Interviewer: What surface does this nanobody cover on its target, a putative MerR family transcriptional regulator?

Target sequence: MSIQEVSDLMGISSYTLRYYEKIGLLSFVRRDAHGVRQFEPEDLLTLNTVRCLKETGMPLKEIKHYLTLIQEGMASA

Starting nanobody: QVQLQESGGGLVQPGGSLRLSCIASGRTDSIHVVGWFRQVPGKERTFVSGINWERGSTYYVNSVKGRFTISRDRAKNTVYLQMNSLKPEDTAVYYCAALLYGSPGTYWGQGTQVTVSS

Backbone model:
């Protein structure tokens, strides 16, 4: 999925999604060989979690730590 | 909390049609995005289609574009998947899933079997 397709489905502006990437909240999203972001469907689930945590006021550092733990937990399964 | 219940699965011949329903109950006022996933035994669940609850924006994976249509009826708290021109490769258990505002994580239904066979 492109960033625009994610924006349309999730109702999150492309500007906000690019901001999330700038501040490091989209580390789970891969880029293709041309450097274009390619969202996988499971990335939408993670993105919703990030959005919810940010809306509750969780500090950026803590959100990033949580994302690391989730990714490590999934890998150790 | 939201509870999801799928229905409308069954056995159909290739080229046939089915309409799946996903009825939501509980905290339905917080629904953000509803999607359909499907799973073949021994494989991971894969995304099929999604709809933004409030805006009505839709997305389809390429393998179902032009054949499947997702829609929602907010008054009935229901999401539909109209599946036309069904192929044997569409055979799977279909799950609906909801993302909520203000609650992290994903809420899943129990699934409905779709079998496309001659």
């Amino acid at each position: 999925m492109s960033i625009q397709e994610v924006s349309d489905l999730m109702g999150i502006s492309s500007y906000t999604l690019r901001y999330y990437e700038k501040i490091g909240l989209l580390s789970f999203v891969r880029r293709d060989a041309h450097g274009v972001r390619q969202f996988e469907p499971e990335d939408l689930l993670t993105l919703n979690t990030v959005r919810c945590l940010k809306e509750t006021g969780m500090p950026l550092k803590e959100i990033k730590h949580y994302l690391t733990l989730i990714q490590e937990g999934m890998a150790s399964a | 909390q939201v509870q999801l219940q799928e229905s409308g699965g069954g056995l159909v011949q290739p080229g046939g049609s089915l309409r799946l329903s996903c009825i939501a109950s509980g905290r339905t006022d917080s629904i953000h995005v509803v999607g359909w996933f499907r799973q073949v035994p021994g494989k991971e669940r894969t995304f099929v289609s999604g709809i933004n609850w409030e805006r009505g924006s839709t997305y389809y994976v390429n393998s179902v574009k032009g054949r499947f249509t997702i829609s929602r009826d907010r008054a009935k708290n229901t999401v539909y998947l109209q599946m036309n021109s069904l192929k044997p490769e569409d055979t799977a258990v279909y799950y609906c899933a909801a993302l909520l505002y203000g609650s992290p994580g994903t809420y899943w239904g129990q699934g409905t079997q779709v079998t496309v066979s001659s």

Designer: A mostly helical patch, with M1 to G11 on one side and P41 to C52 on the other. It mixes hydrophobic L9, M10 and L45 with polar N48, T49 and R51. Numbering is sequential along each chain, without an antibody scheme. Every structure and outcome here is computed, not measured.

Interviewer: Claim: S103D in the nanobody's CDR3 makes a better binder. Agree or disagree?

Designer: S103 grazes target N48 and C52. I disagree; predicted binding is about equal. D103 and P104 gain backbone hydrogen bonds to target N48 and T49, with no evident benefit. The starting design stays.

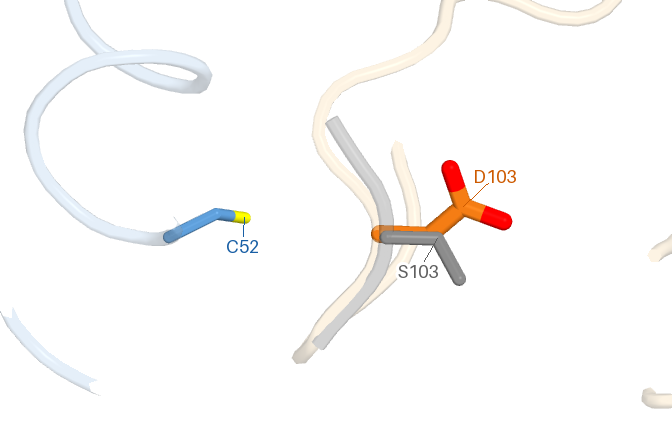
S103D near target C52, with the old side chain gray, the new one orange and target residues blue. Throughout, dashed lines are the polar contacts of just the one model drawn; a bond that most other predictions lack is treated as absent in the text.

Interviewer: Can I order Y59P+G105N without worrying about losing binding?

Designer: Y59 in CDR2 rests on target M1 and E5, while G105 in CDR3 brushes N48 and T49. No, predicted binding drops, and no reliable pose emerges. Proline may disturb the strand, but either edit could be responsible.

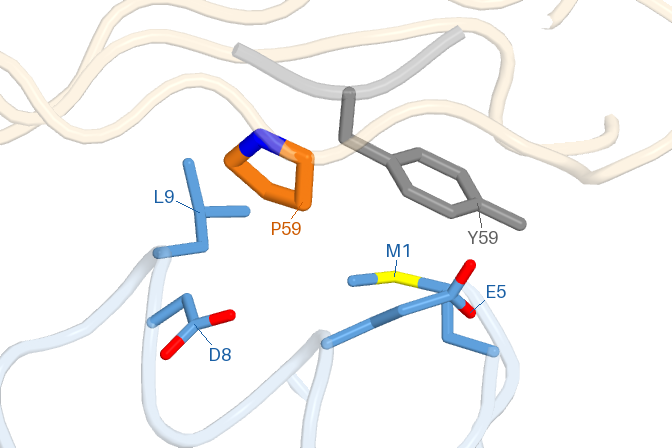
Y59P with target M1, E5, D8 and L9.

Interviewer: How does Y101H+T106V affect recognition?

Designer: In CDR3, Y101 lies against target R51 and T106 just reaches L45. Predicted recognition is essentially the same. H101 only skims R51, while V106 packs against L45. A loss and a gain may cancel, or both may be minor. Neither edit is kept.

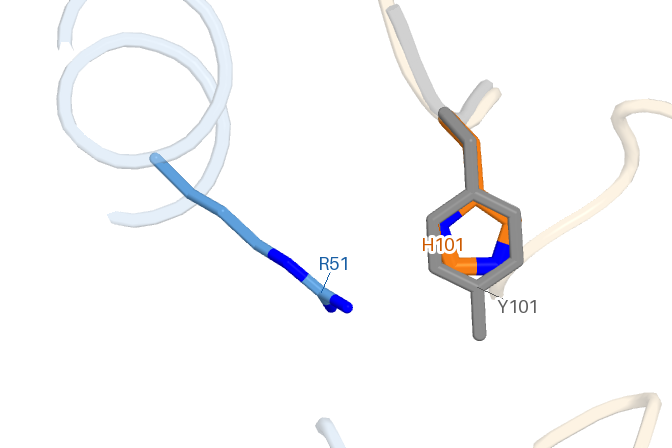
Y101H beside target R51.

Interviewer: Claim: R55D improves on the best design so far. Agree?

Designer: R55 in CDR2 leans on target G11. I disagree; it is predicted to bind far worse, with no dependable pose. Reversing the charge near target D8 plausibly causes repulsion.

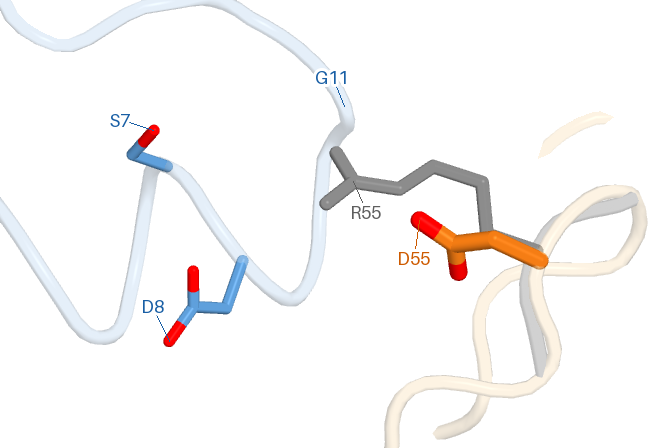
R55D laid onto the earlier design's pose, with target S7, D8 and G11.

Interviewer: Is Y101V safe to order?

Designer: It removes the ring resting on target R51. Yes, predicted binding holds steady. V101 has no lasting contact, and binder H32 loses its packing on M10 and its bond to N48. The ring seems dispensable, but the starting design stays.

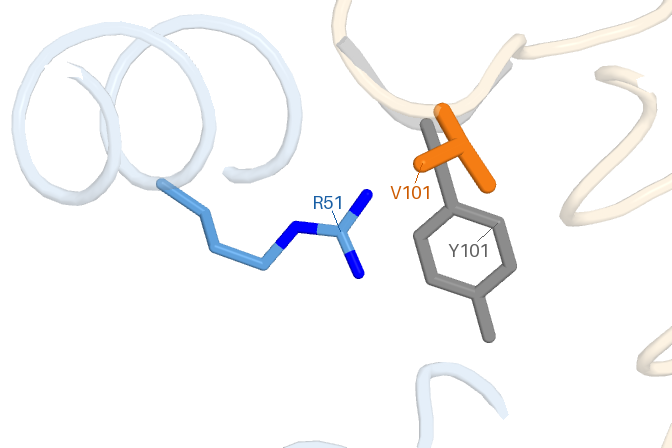
Y101V beside target R51.

Interviewer: Help me understand the effect of T106N.

Designer: T106 makes only glancing contact with target L45. Predicted recognition suffers, and the pose becomes uncertain. Since valine was tolerated in the earlier pair, a more polar amide may be a poor neighbor for that leucine.

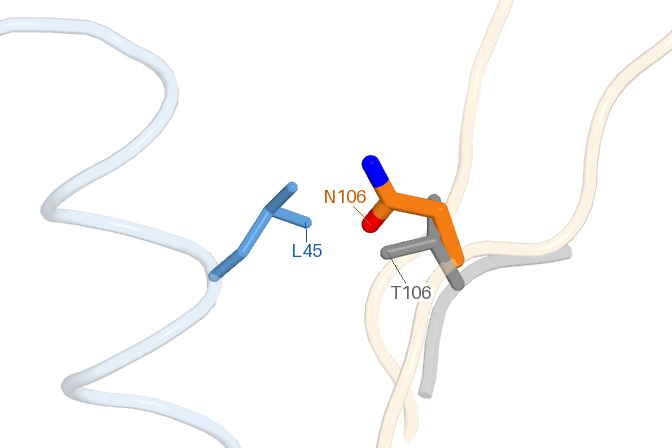
T106N beside target L45.

Interviewer: Claim: H32N makes a better binder. Agree or disagree?

Designer: H32 in CDR1 packs against target M10 and hydrogen-bonds to its backbone, to N48 and to R51. I agree, it is predicted to bind better, and becomes the best design so far. N32 keeps all but the N48 bond, and the backbone of binder S103 now bonds there. Binder S57 gains packing on D8, while R55 and L99 lose some packing. The smaller amide may fit this polar spot more comfortably.

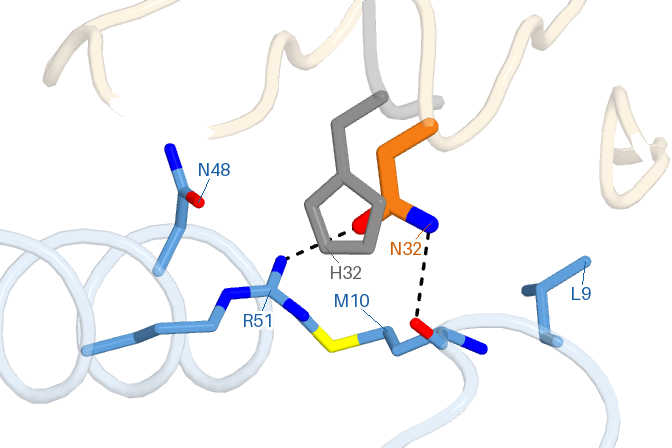
H32N with target L9, M10, N48 and R51.

Interviewer: Can I add N52F+L100T without losing binding?

Designer: N52 in CDR2 sits against target L9 and hydrogen-bonds to its backbone; L100 in CDR3 grazes N48. No, predicted binding falls sharply, leaving no trustworthy pose. Phenylalanine cannot make that side-chain bond and may crowd the site, though L100T could contribute too.

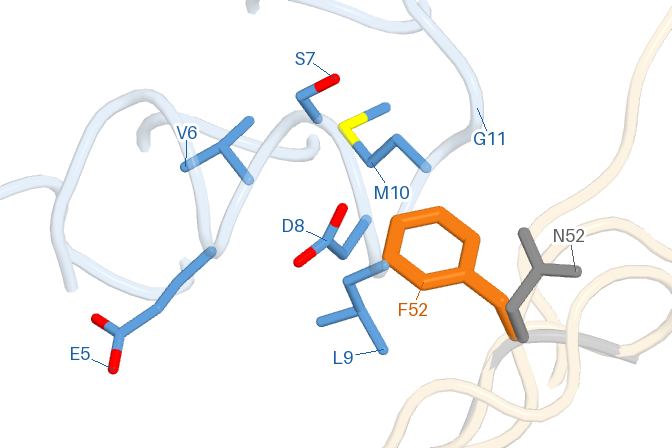
N52F laid onto the earlier design's pose, with target E5 through G11.

Interviewer: What does L99W do to recognition?

Designer: L99 in CDR3 currently packs against target L45. Predicted recognition is about the same. W99 spreads across M10, L44, L45 and N48, and backbone bonds rearrange, but binder N32 loses its bond to R51 and Y101 its packing there. The trade seems even, so leucine stays.

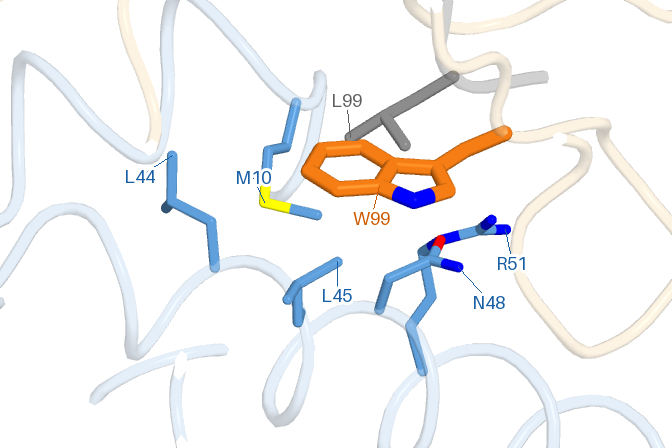
L99W with target M10, L44, L45, N48 and R51.

Interviewer: Claim: Y59M beats the best design so far. Agree?

Designer: Y59 covers target M1 and E5. I disagree; predicted binding is far worse, with no settled pose. Both variants lacking this tyrosine fare poorly, suggesting that its flat, rigid ring provides support a flexible methionine cannot.

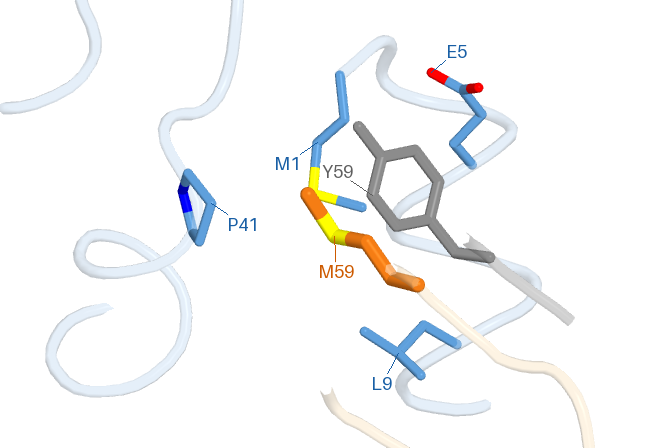
Y59M with target M1, E5, L9 and P41.

Interviewer: Could I order N32I without worry?

Designer: N32 packs against target M10 and hydrogen-bonds to its backbone and to R51. No, binding is expected to drop. I32 only brushes M10, N48 and R51. Binder L99 regains packing, but probably not enough to replace bonds that isoleucine cannot form.

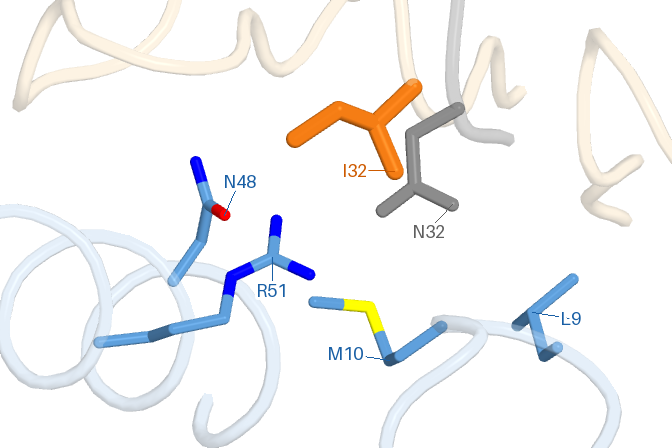
N32I with target L9, M10, N48 and R51.

Interviewer: And how does N32D affect recognition?

Designer: It replaces the same amide, which links target M10 and R51. Predicted recognition suffers. D32 forms a salt bridge with R51 but loses M10, and binder Y101 loses its R51 packing, though L99 and P104 gain some elsewhere. Unlike histidine and asparagine, charged aspartate cannot donate a hydrogen bond, which may be what the M10 backbone needs.

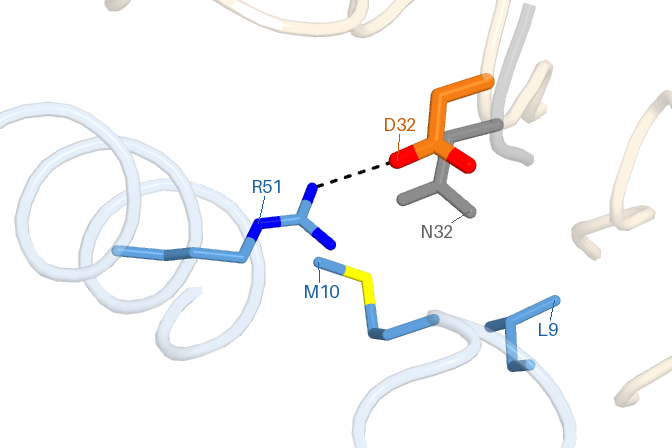
N32D with target L9, M10 and R51.

Interviewer: Claim: G50Y makes a better binder. Agree or disagree?

Designer: G50 in CDR2 hardly reaches target L9. I agree, it is predicted to bind far better, and joins H32N in the best design so far. Y50 packs against L9, P41 and L44 and hydrogen-bonds to the P41 backbone. CDR3 gains contacts with N48 and T49, while binder V33, S57 and Y59 lose some packing. The ring probably fills a hydrophobic gap between the two sides of the patch, anchored by its hydroxyl.

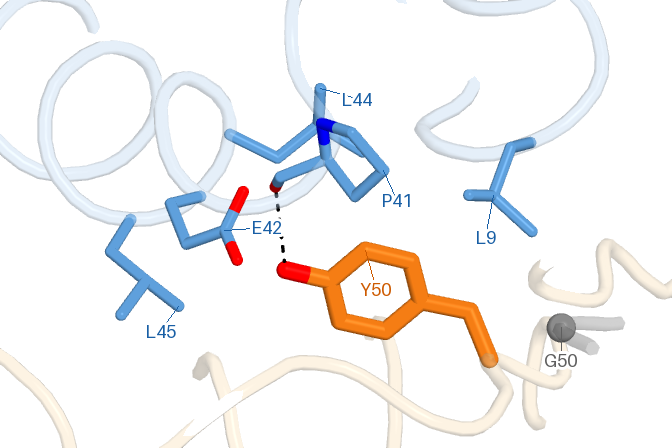
G50Y with target L9, P41, E42, L44 and L45.

Interviewer: Can I order S103F+G105A on top of that without losing binding?

Designer: S103 skims target N48 and C52, and the G105 backbone now bonds to T49. Yes, predicted binding improves, and both edits carry forward. F103 still only skims those residues, and A105 has no stable contact. Elsewhere, binder P104 gains a backbone bond to T49, T106 packs against L45, and V33 regains L9. The loop may sit better, but neither edit can be credited alone.

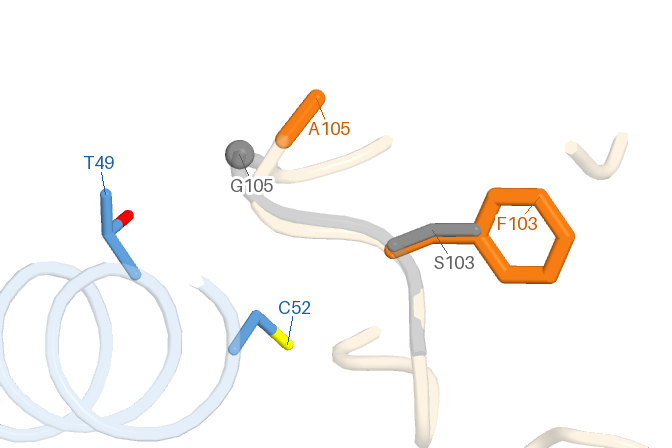
S103F+G105A with target T49 and C52.

Interviewer: Help me understand L99N+L100Y.

Designer: L99 now packs against target L44, L45 and N48, and the L100 backbone bonds to N48. Predicted recognition suffers badly. N99 keeps only N48, and Y100 loses the bond, merely brushing N48 and C52. Losing hydrophobic contact with the two leucines is a likely cause, though the edits are not separated.

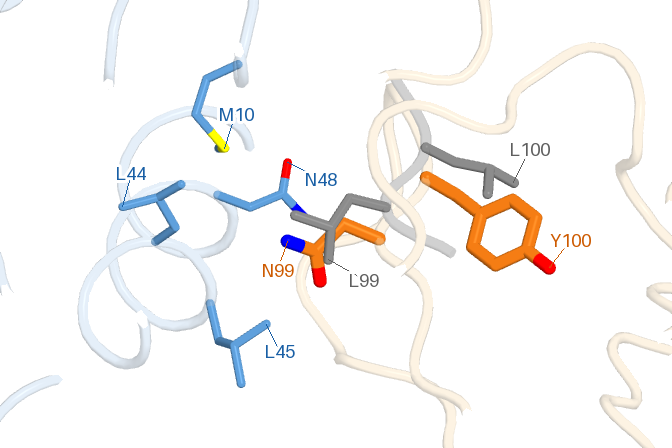
L99N+L100Y with target M10, L44, L45 and N48.

Interviewer: Claim: L99K improves on the best design so far. Agree?

Designer: This changes only the leucine lying on target L44, L45 and N48. I disagree; predicted binding is far worse, and no convincing pose is found. With tryptophan tolerated earlier, the site seems to accept extra hydrophobic bulk but not a buried charge.

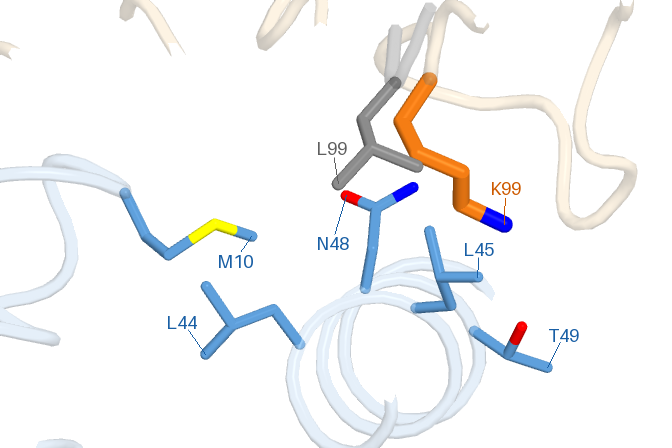
L99K with target M10, L44, L45, N48 and T49.

Interviewer: Is A105H safe to order?

Designer: A105 has no persistent contact with the target. Yes, predicted binding holds steady. H105 makes none either, so the side chain probably points clear of the interface. Alanine stays.

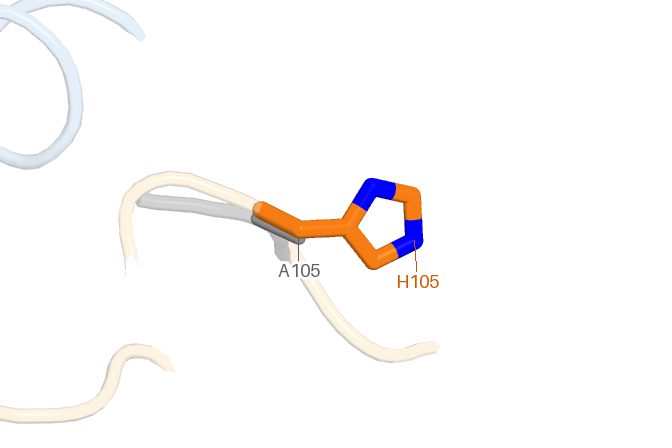
A105H, with no target residue close enough to be drawn.

Interviewer: What is the effect of V33F on recognition?

Designer: V33 in CDR1 nestles against target L9 and M10. Predicted recognition is far poorer. F33 keeps M10 and reaches L44 but loses L9. The ring may be too large for a space next to where binder Y50 already packs.

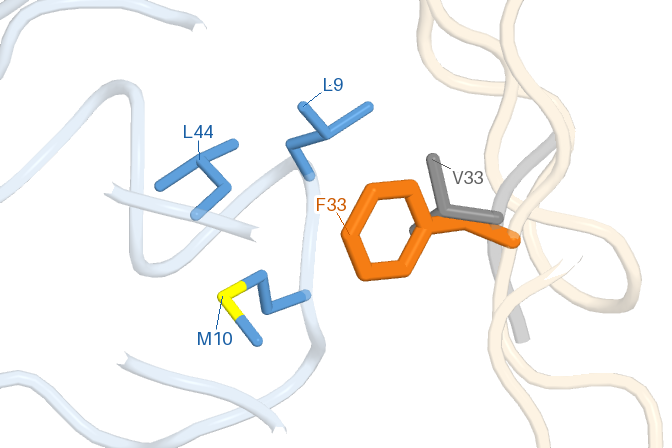
V33F with target L9, M10 and L44.

Interviewer: Claim: N32V makes a better binder. Agree or disagree?

Designer: N32 still packs against target M10 and bonds to its backbone and to R51. I disagree; predicted binding is far worse, with no credible pose. Like isoleucine, valine offers no side-chain hydrogen bonds, although the contacts do not explain why it fares even more poorly.

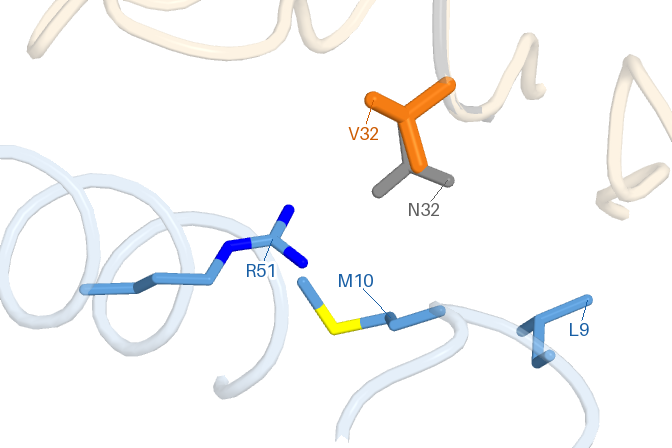
N32V laid onto the earlier design's pose, with target L9, M10 and R51.

Interviewer: Which design comes out best overall?

Designer: H32N+G50Y+S103F+G105A, which is predicted to bind far better than the start, with a confidently modelled interface.

Final sequence: QVQLQESGGGLVQPGGSLRLSCIASGRTDSINVVGWFRQVPGKERTFVSYINWERGSTYYVNSVKGRFTISRDRAKNTVYLQMNSLKPEDTAVYYCAALLYGFPATYWGQGTQVTVSS

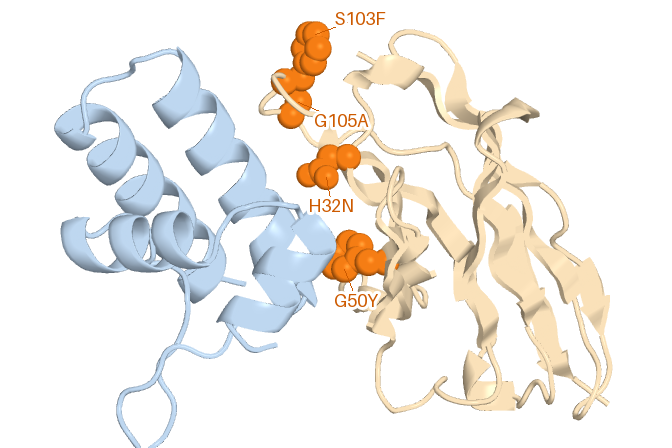
The final complex, with the target pale blue, the binder pale orange and side chains that differ from the start as orange spheres.

Interviewer: So what does this target want from a binder?

Designer: The predictions favor a closely fitted hydrophobic center: binder Y50 against target L9, P41 and L44, a compact V33 against L9 and M10, and leucine or tryptophan at 99 over L44 and L45. Around it, they favor hydrogen bonds to the target's backbone, from N32 to M10, N52 to L9, and R55 and S57 to D8. Position 32 does best with a small, neutral donor that also reaches R51.

They also favor keeping the Y59 ring by target M1, and the F103 and A105 pair, with which P104 and T106 sit against T49, C52 and L45. Binder positions 101 and 105 look tolerant. The changes to avoid are a hydrophobic or acidic residue at 32, a bulky ring at 33, aspartate at 55, methionine at 59, lysine at 99 and asparagine at 106. Phenylalanine at 52, proline at 59 and asparagine at 99 are suspect too, though each appears only in a pair.